Minibinder variants against a bacterial hemerythrin-like domain-containing protein

The target is a hemerythrin-like domain-containing protein from bacteria.

Target sequence: MPVERLLEELNRVVDISRQEPPPSSFLSLLETHEWLDEHFLLHQEALLAQDLLLALQILEKVEEGQREHIRVEEEILLPVYARAGQIPGGNPEFYINEHRKMLTILDGFKETLPRLIEKSPGERRREIIELFDQGYWFKRLLEHHDNREENILYPVLDGVTSEEEREELLEKCFPE

Starting binder sequence: GPEERMLAILIKLILENLELQAADPDGSFTREEAQEIARLVLEADDQRKAVEIYYDNMAKGQGDKVLEDLRAQ

The two are predicted to dock like this:
């Protein structure tokens, strides 16, 4: 893509995006990101303690929350986001591809943990180190994905929705 | 201004992606390629050049995939 065309599209997106968040903003979804980040850390603390049943329980909550957050974004938010047209650094495929990678990594963690329960503490320690290595890259992927949402997806969504529509959509994003 | 802020966001996302590609054995770039592209992006004379460097190298590294994305647009 020629840089000149990229810059034309960038200027259009700047015009669409809200510079300051409205009272009811899609940036409120960052609270979900914070909850998920904290619970993944709690999962890793349980791994460090070799409390594998607790580690698995927390990981299942992280996966469930992550899948629901992804469902909301792909089924509810991305169709509304499409109103903005082409968005440099924010095409829907970026979010979808990142979501698939995140879920694949989480599935791998869930697959590994039950097998560790049956191993000796010494064998567990070596595999837990490998899980922390993988967990580092999972958190880097999450941070990258969350930065795209915070800086592009949510501000654009704020810009293409009325206040009333945005309140309605956000209610669907936070089921009771 | 707003354009400069958006370019800064794109460059941040570019550098993060290159870090992830460098660590991913199935990524679009080898570790060495990703590190060299990141160096070139960081050493670019201005933000527009940094973005240009990334997109030029992304097209080379993703051949048919990049072409398919352009067709979809």
């Amino acid at each position: 893509m020629p840089v000149e065309r990229l810059l034309e599209e960038l200027n259009r997106v700047v015009d669409i995006s809200r510079q300051e968040p409205p009272p009811s903003s899609f940036l409120s979804l960052l609270e979900t990101h914070e909850w998920l980040d904290e619970h993944f850390l709690l999962h890793q603390e349980a791994l460090l303690a070799q409390d594998l049943l607790l580690a698995l329980q927390i990981l299942e909550k992280v996966e469930e929350g992550q899948r629901e957050h992804i469902r909301v974004e792909e089924e509810i938010l991305l169709p509304v986001y499409a109103r903005a047209g082409q968005i440099p650094g924010g095409n829907p495929e970026f979010y979808i591809n990142e979501h698939r990678k995140m879920l694949t990594i989480l599935d791998g963690f869930k697959e590994t943990l039950p097998r560790l329960i049956e191993k000796s503490p010494g064998e567990r320690r070596r595999e837990i180190i490998e899980l922390f290595d993988q967990g580092y890259w999972f958190k880097r992927l999450l941070e990258h994905h969350d930065n795209r949402e915070e800086n592009i997806l949510y501000p654009v969504l704020d810009g293409v929705t009325s206040e009333e529509e945005r309140e309605e959509l956000l209610e669907k994003c936070f089921p009771e | 201004g707003p354009e400069e802020r958006m370019l800064a966001i794109l460059i941040k996302l570019i550098l993060e992606n290159l870090e992830l590609q460098a660590a991913d054995p199935d990524g679009s770039f080898t570790r060495e390629e990703a590190q060299e592209i990141a160096r070139l992006v960081l050493e670019a004379d201005d933000q527009r050049k940094a973005v240009e460097i990334y997109y030029d190298n992304m097209a080379k590294g993703q051949g048919d995939k990049v072409l398919e994305d352009l067709r979809a647009q």

Every complex described here is a computed model, and every binding outcome is a prediction drawn from it, not a measurement.

The first design is L13K+L70M. Binder Leu13, in helix 1, rests against the target's His144, Asn147 and Arg148, while Leu70, in helix 4, has no consistent contact with the target. The design scores far below the start. The model cannot place it reliably, so its contacts are unknown. Putting a positive charge beside target Arg148 in place of a hydrophobic group is the likelier cause, but the two mutations are not tested separately.

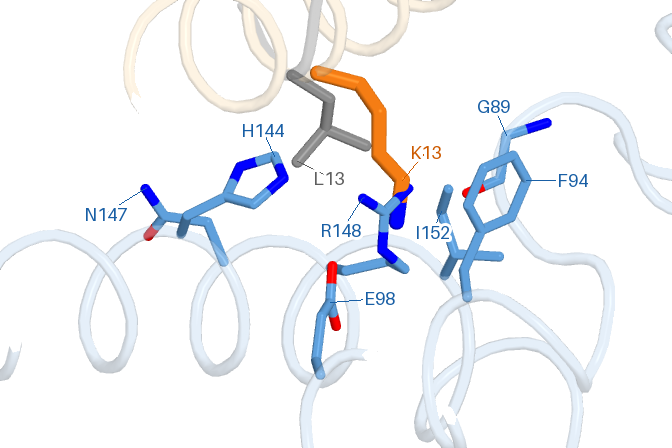
L13K, with the variant laid onto the earlier pose, shows the old side chain in gray, the new one in orange and target residues including His144, Asn147 and Arg148 in blue. These views use one predicted model apiece and draw its polar contacts as dashes; the text counts only contacts that most of the models share.

E52D shortens an acidic side chain in binder helix 3 that lies against target Val3. By the model, this design is less likely to bind than the start. Asp52 still reaches Val3, but the binder sits differently. The shorter reach or aspartate's lower helix propensity may be responsible; the contacts do not settle it.

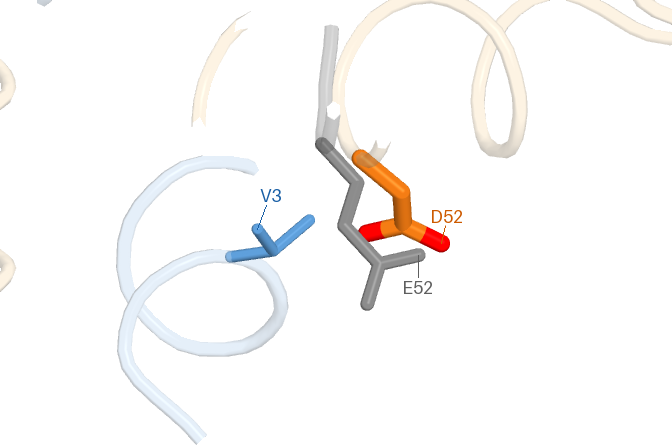
E52D is shown beside target Val3.

M6G removes a helix 1 side chain that contacts the target's Leu10 and Val14. The mutation is predicted to diminish binding, and the start remains the best design so far. Gly6 only grazes those two residues. The loss of hydrophobic contact probably matters, and glycine's flexibility may also loosen the helix.

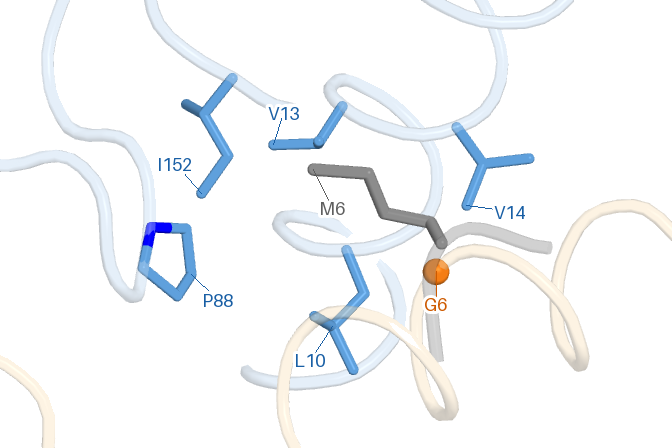
M6G is shown with target Leu10, Val13, Val14, Pro88 and Ile152.

E3R+N17Y changes two helix 1 residues with only faint contacts: Glu3 with target Leu7, Asn11 and Val14, and Asn17 with target His144. The pair scores far above the start and becomes the best design so far. Arg3 forms a salt bridge with target Asp15, hydrogen-bonds to Asn11 and leans on Val14, whereas Tyr17 only brushes His144. The binder also moves. Its Leu20 backbone and Asp24 engage target Trp137 and its Glu52 meets target Leu6, while its Met6 and Leu7 leave target Leu10 and its Pro2 leaves Val14. Swapping a negative charge for a positive one near Asp15 is a plausible explanation, though neither mutation can be credited alone.

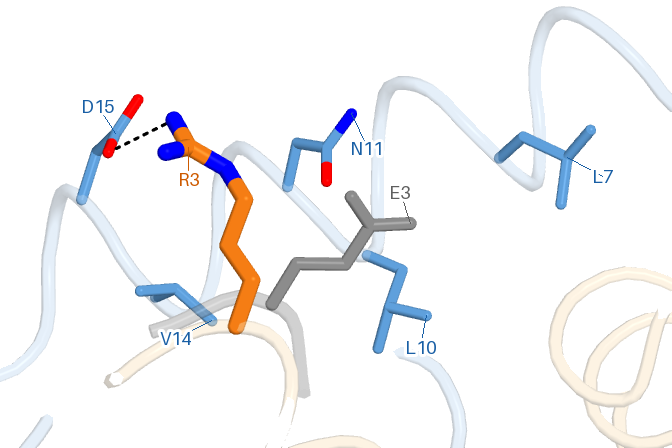
E3R is shown with target residues including Asn11, Val14 and Asp15.

K12T, made on top of E3R+N17Y, replaces a helix 1 lysine that lightly touches target Asn147. The model finds this design less likely to bind, and it is set aside. Thr12 has no lasting contact, and the pose changes: binder Glu19 and Ala23 take over from Asp24 against target Trp137, and the backbone hydrogen bond from binder Leu20 disappears. Threonine branches close to the backbone and suits helices poorly, which may contribute to the rearrangement.

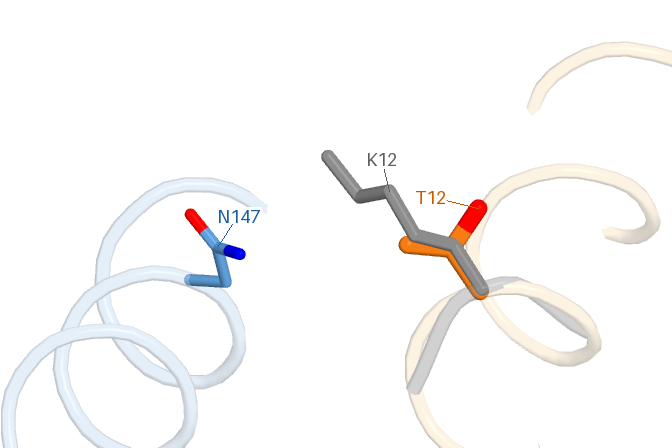
K12T is shown beside target Asn147.

Y55W enlarges an aromatic residue in binder helix 3 that sits against the target's Pro88, Gly89 and Phe94. It scores below the best design so far. Trp55 keeps Gly89 and Phe94 but trades Pro88 for target Arg148. The larger ring may fit less comfortably along the Pro88–Gly89 loop.

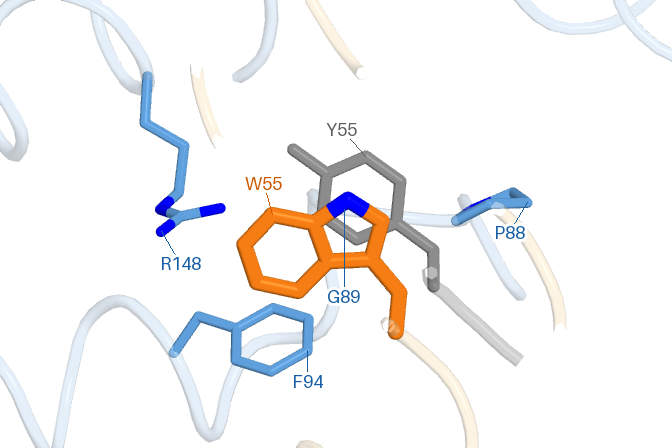
Y55W is shown among target Pro88, Gly89, Phe94 and Arg148.

L10Q puts an amide in place of binder Leu10, a helix 1 residue that contacts the target's own Leu10. The mutation is predicted to boost binding, making E3R+N17Y+L10Q the best design so far. Gln10 hydrogen-bonds to the backbone of target Pro88, and the binder settles into a new position. Binder Arg5 now hydrogen-bonds to target Ser17 and the Val14 backbone. In exchange, binder Arg3 and Met6 come away from Val14, and binder Asp24 loses its salt bridge with target Lys101. Loops often leave backbone groups free to pair, so the gain may come from a bond that leucine's side chain cannot make, together with the altered pose.

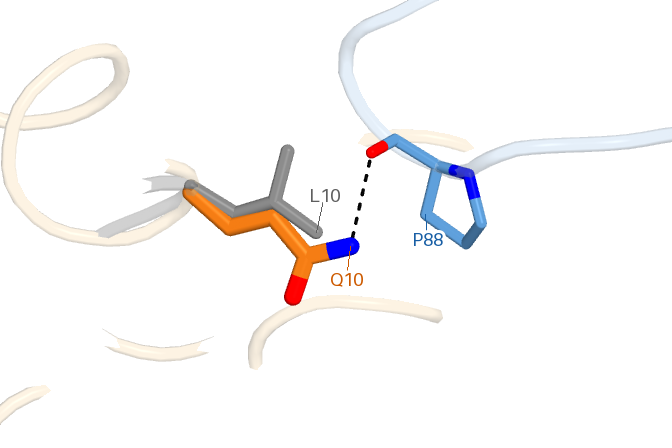
L10Q is shown beside target Pro88, with the old binder laid onto the new pose.

A59L adds bulk at a helix 3 position where alanine touches target Asn91. Predicted binding is about the same, and Ala59 stays. Leu59 extends to target Glu93 and Phe94 as well as Asn91, and binder Ile11 picks up target Leu10. The added contact brings no evident benefit, which suggests that this patch contributes little.

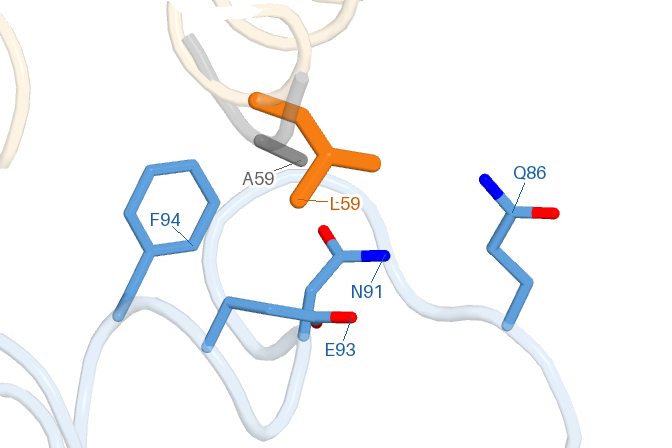
A59L is shown with target Gln86, Asn91, Glu93 and Phe94.

I9K replaces a helix 1 isoleucine nestled among the target's Val14, Asn151 and Ile152. This design is far less likely to bind than the best so far, by the model. Lys9 retains only Asn151, the binder shifts, and its Arg5 loses the hydrogen bonds to target Val14 and Ser17. A charged group is probably a poor partner for the valine and isoleucine here, and losing that hydrophobic anchor seems to dislodge the neighboring turn of the helix.

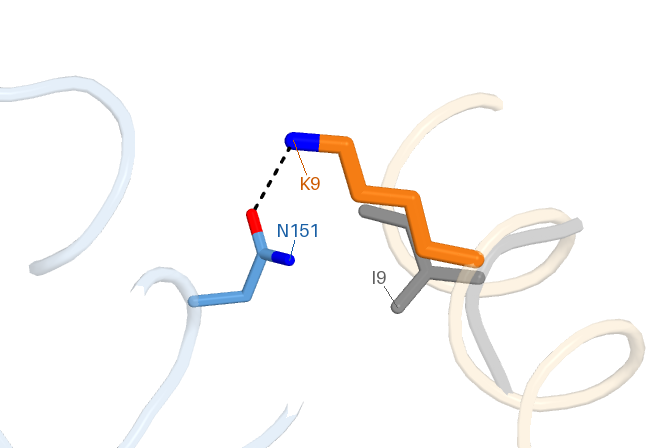
I9K is shown beside target Asn151, with the old binder laid onto the new pose.

K12S returns to binder Lys12, which in the current pose lies along target Leu10 and Asn11 and hydrogen-bonds to the latter. The design scores level with the best so far and is not carried forward. Ser12 keeps only the Leu10 contact. Binder Glu19 leaves target Val3, and binder Leu20 loses its contact with target Leu141 and its backbone bond to Trp137. Lysine's charge and length therefore look dispensable. The earlier cost of threonine may reflect its branching, although that test began from a different pose.

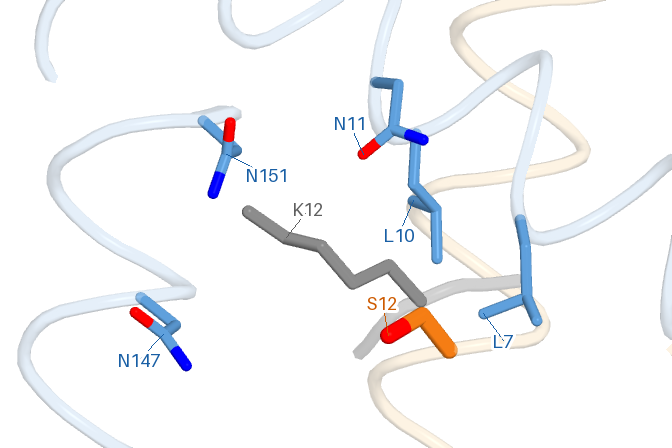
K12S is shown with target residues including Leu10 and Asn11.

Y55S strips the ring from binder Tyr55, which still covers target Pro88, Gly89 and Phe94. The model sees little change in the likelihood of binding, so tyrosine is retained. Ser55 touches Pro88 and Phe94 and hydrogen-bonds to the Gly89 backbone. Binder Ala8, Ile11 and Glu52 gain contacts with target Val13, Leu10 and Pro88, respectively. These gains may offset the missing ring, and the site appears to accept a smaller side chain more readily than a larger one.

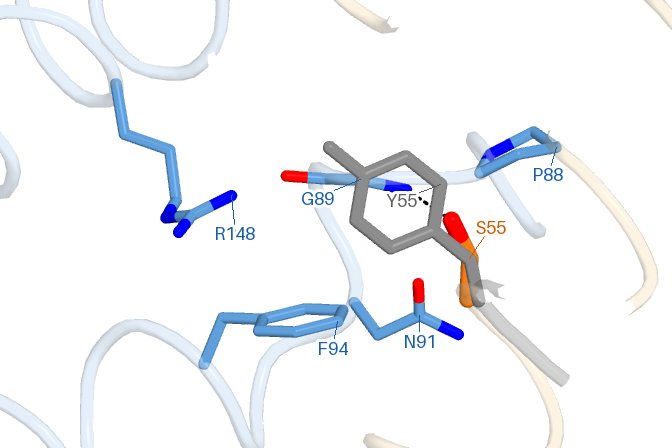
Y55S is shown with target residues including Pro88, Gly89 and Phe94.

M6V+A59R alters binder Met6 in helix 1, now against target Ile152, and binder Ala59 in helix 3, against target Asn91. Together the mutations are predicted to diminish binding. Val6 makes no stable contact with the target, while Arg59 still meets Asn91. As with glycine, a shorter residue at position 6 may simply fail to reach, but a cost from the arginine cannot be excluded.

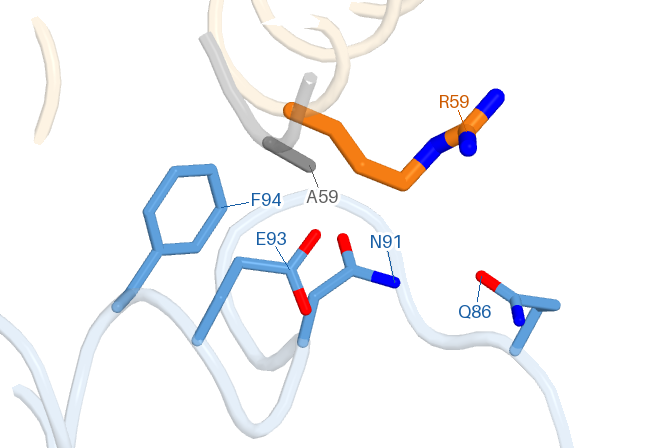
A59R is shown with target Gln86, Asn91, Glu93 and Phe94.

P2R changes a proline at the beginning of binder helix 1 that just skims target Gln19. The design is about as likely to bind as the best so far, by the model, and Pro2 is kept. Arg2 forms a hydrogen bond with Gln19. A bond between flexible side chains at the end of a helix competes with water and may be worth little.

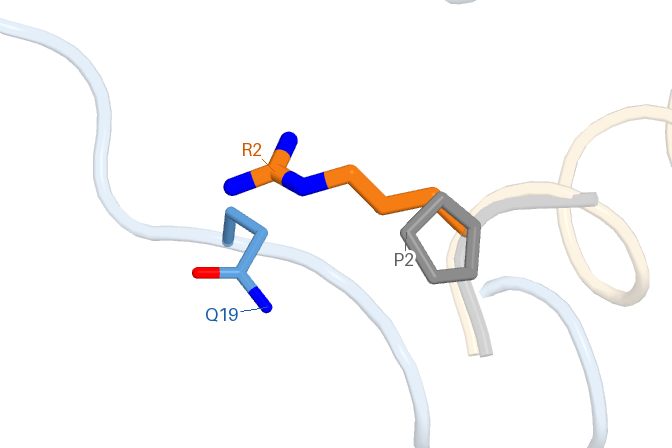
P2R is shown beside target Gln19.

Q10I puts a branched hydrophobic residue in place of binder Gln10, the hydrogen-bond partner of the target's Pro88 backbone. It scores far below the best design so far. Ile10 makes only glancing contact with target Leu10 and Pro88, the pose changes, and binder Arg5 lets go of target Val14 and Ser17. This undoes the bonds gained with L10Q and supports the idea that a polar link to the loop helps position helix 1.

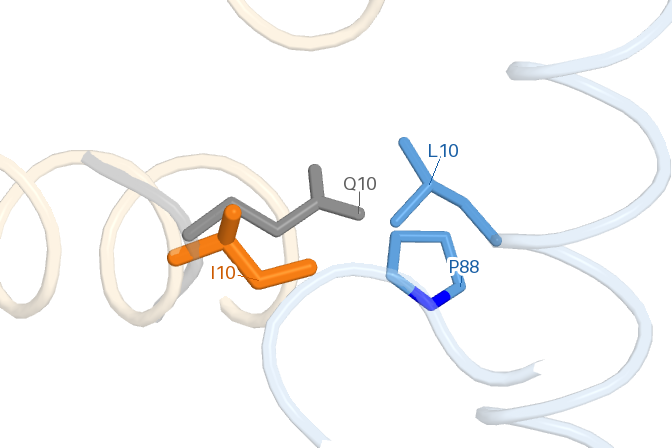
Q10I is shown with target Leu10 and Pro88, with the old binder laid onto the new pose.

E52W places a large aromatic residue in binder helix 3, where Glu52 now scarcely reaches target Pro88. Predicted binding is essentially unchanged, and the mutation is not kept. Trp52 hardly engages Pro88 either, so in this pose the position probably lies too far to the side to matter much.

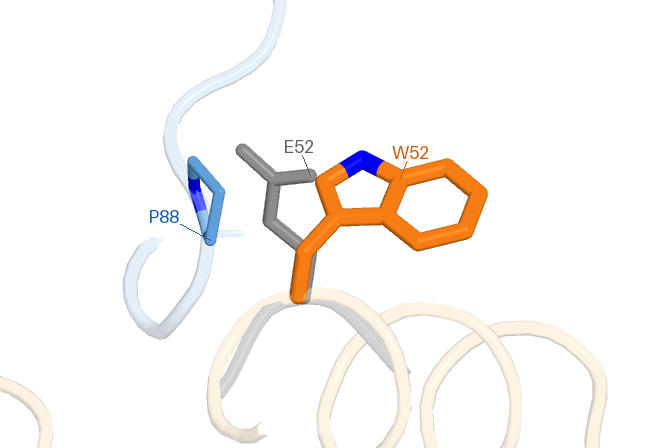
E52W is shown beside target Pro88.

Q10E swaps the amide of binder Gln10, bonded to the target's Pro88 backbone, for a carboxylate of similar size. The design scores about even with the best so far, which keeps Gln10. Glu10 sits against target Gly89 and hydrogen-bonds to its backbone instead, while binder Ala59 loses target Asn91. Glutamine can donate a hydrogen bond to a backbone carbonyl and glutamate can accept one from a backbone NH, so either seems able to hold this loop.

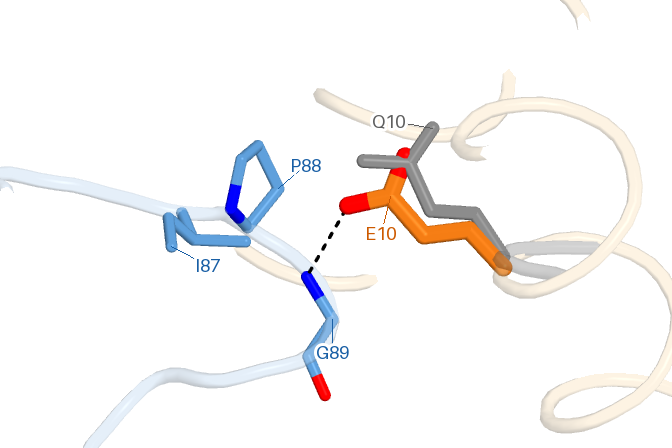
Q10E is shown with target Ile87, Pro88 and Gly89.

The best design overall is E3R+L10Q+N17Y, which scores far above the start and has a confidently modeled interface.

Final binder sequence: GPRERMLAIQIKLILEYLELQAADPDGSFTREEAQEIARLVLEADDQRKAVEIYYDNMAKGQGDKVLEDLRAQ

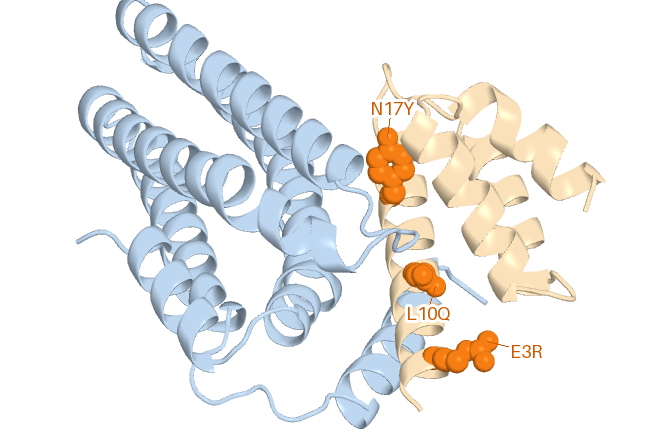
The whole final complex is shown with the target in pale blue, the binder in pale orange and the side chains that differ from the start as orange spheres.

The predictions favor a binder whose helix 1 carries most of the interface through a row of hydrophobic side chains. Binder Met6 reaches target Ile152, Ile9 fits among Val14, Asn151 and Ile152, and Leu13 lies on His144, Asn147 and Arg148. Farther along, binder Glu16 hydrogen-bonds to target His144 and Asn147, and binder Leu20 covers Trp137, Arg140, Leu141 and His144, though neither position is tested by mutation.

At binder position 10, the predictions favor glutamine or glutamate bonded to the backbone of the target's Pro88–Gly89 loop, in a pose that also brings binder Arg5 to target Val14 and Ser17. Binder Arg3 and Tyr17 are favored as a pair, although only Tyr17, against target His144, is part of the final interface. Helix 3 is more permissive, accepting tyrosine or serine at 55, glutamate or tryptophan at 52, and alanine or leucine at 59.

By the model, the binder should avoid lysine at 9 and probably at 13, leucine or isoleucine at 10, glycine and possibly valine at 6, and tryptophan at 55. Threonine at 12 and aspartate at 52 are also disfavored in the earlier poses where they are tested. Extra contacts at positions 2 and 59 bring no predicted gain, so the priority is to preserve the hydrophobic face of helix 1 and its polar link to the target's loop.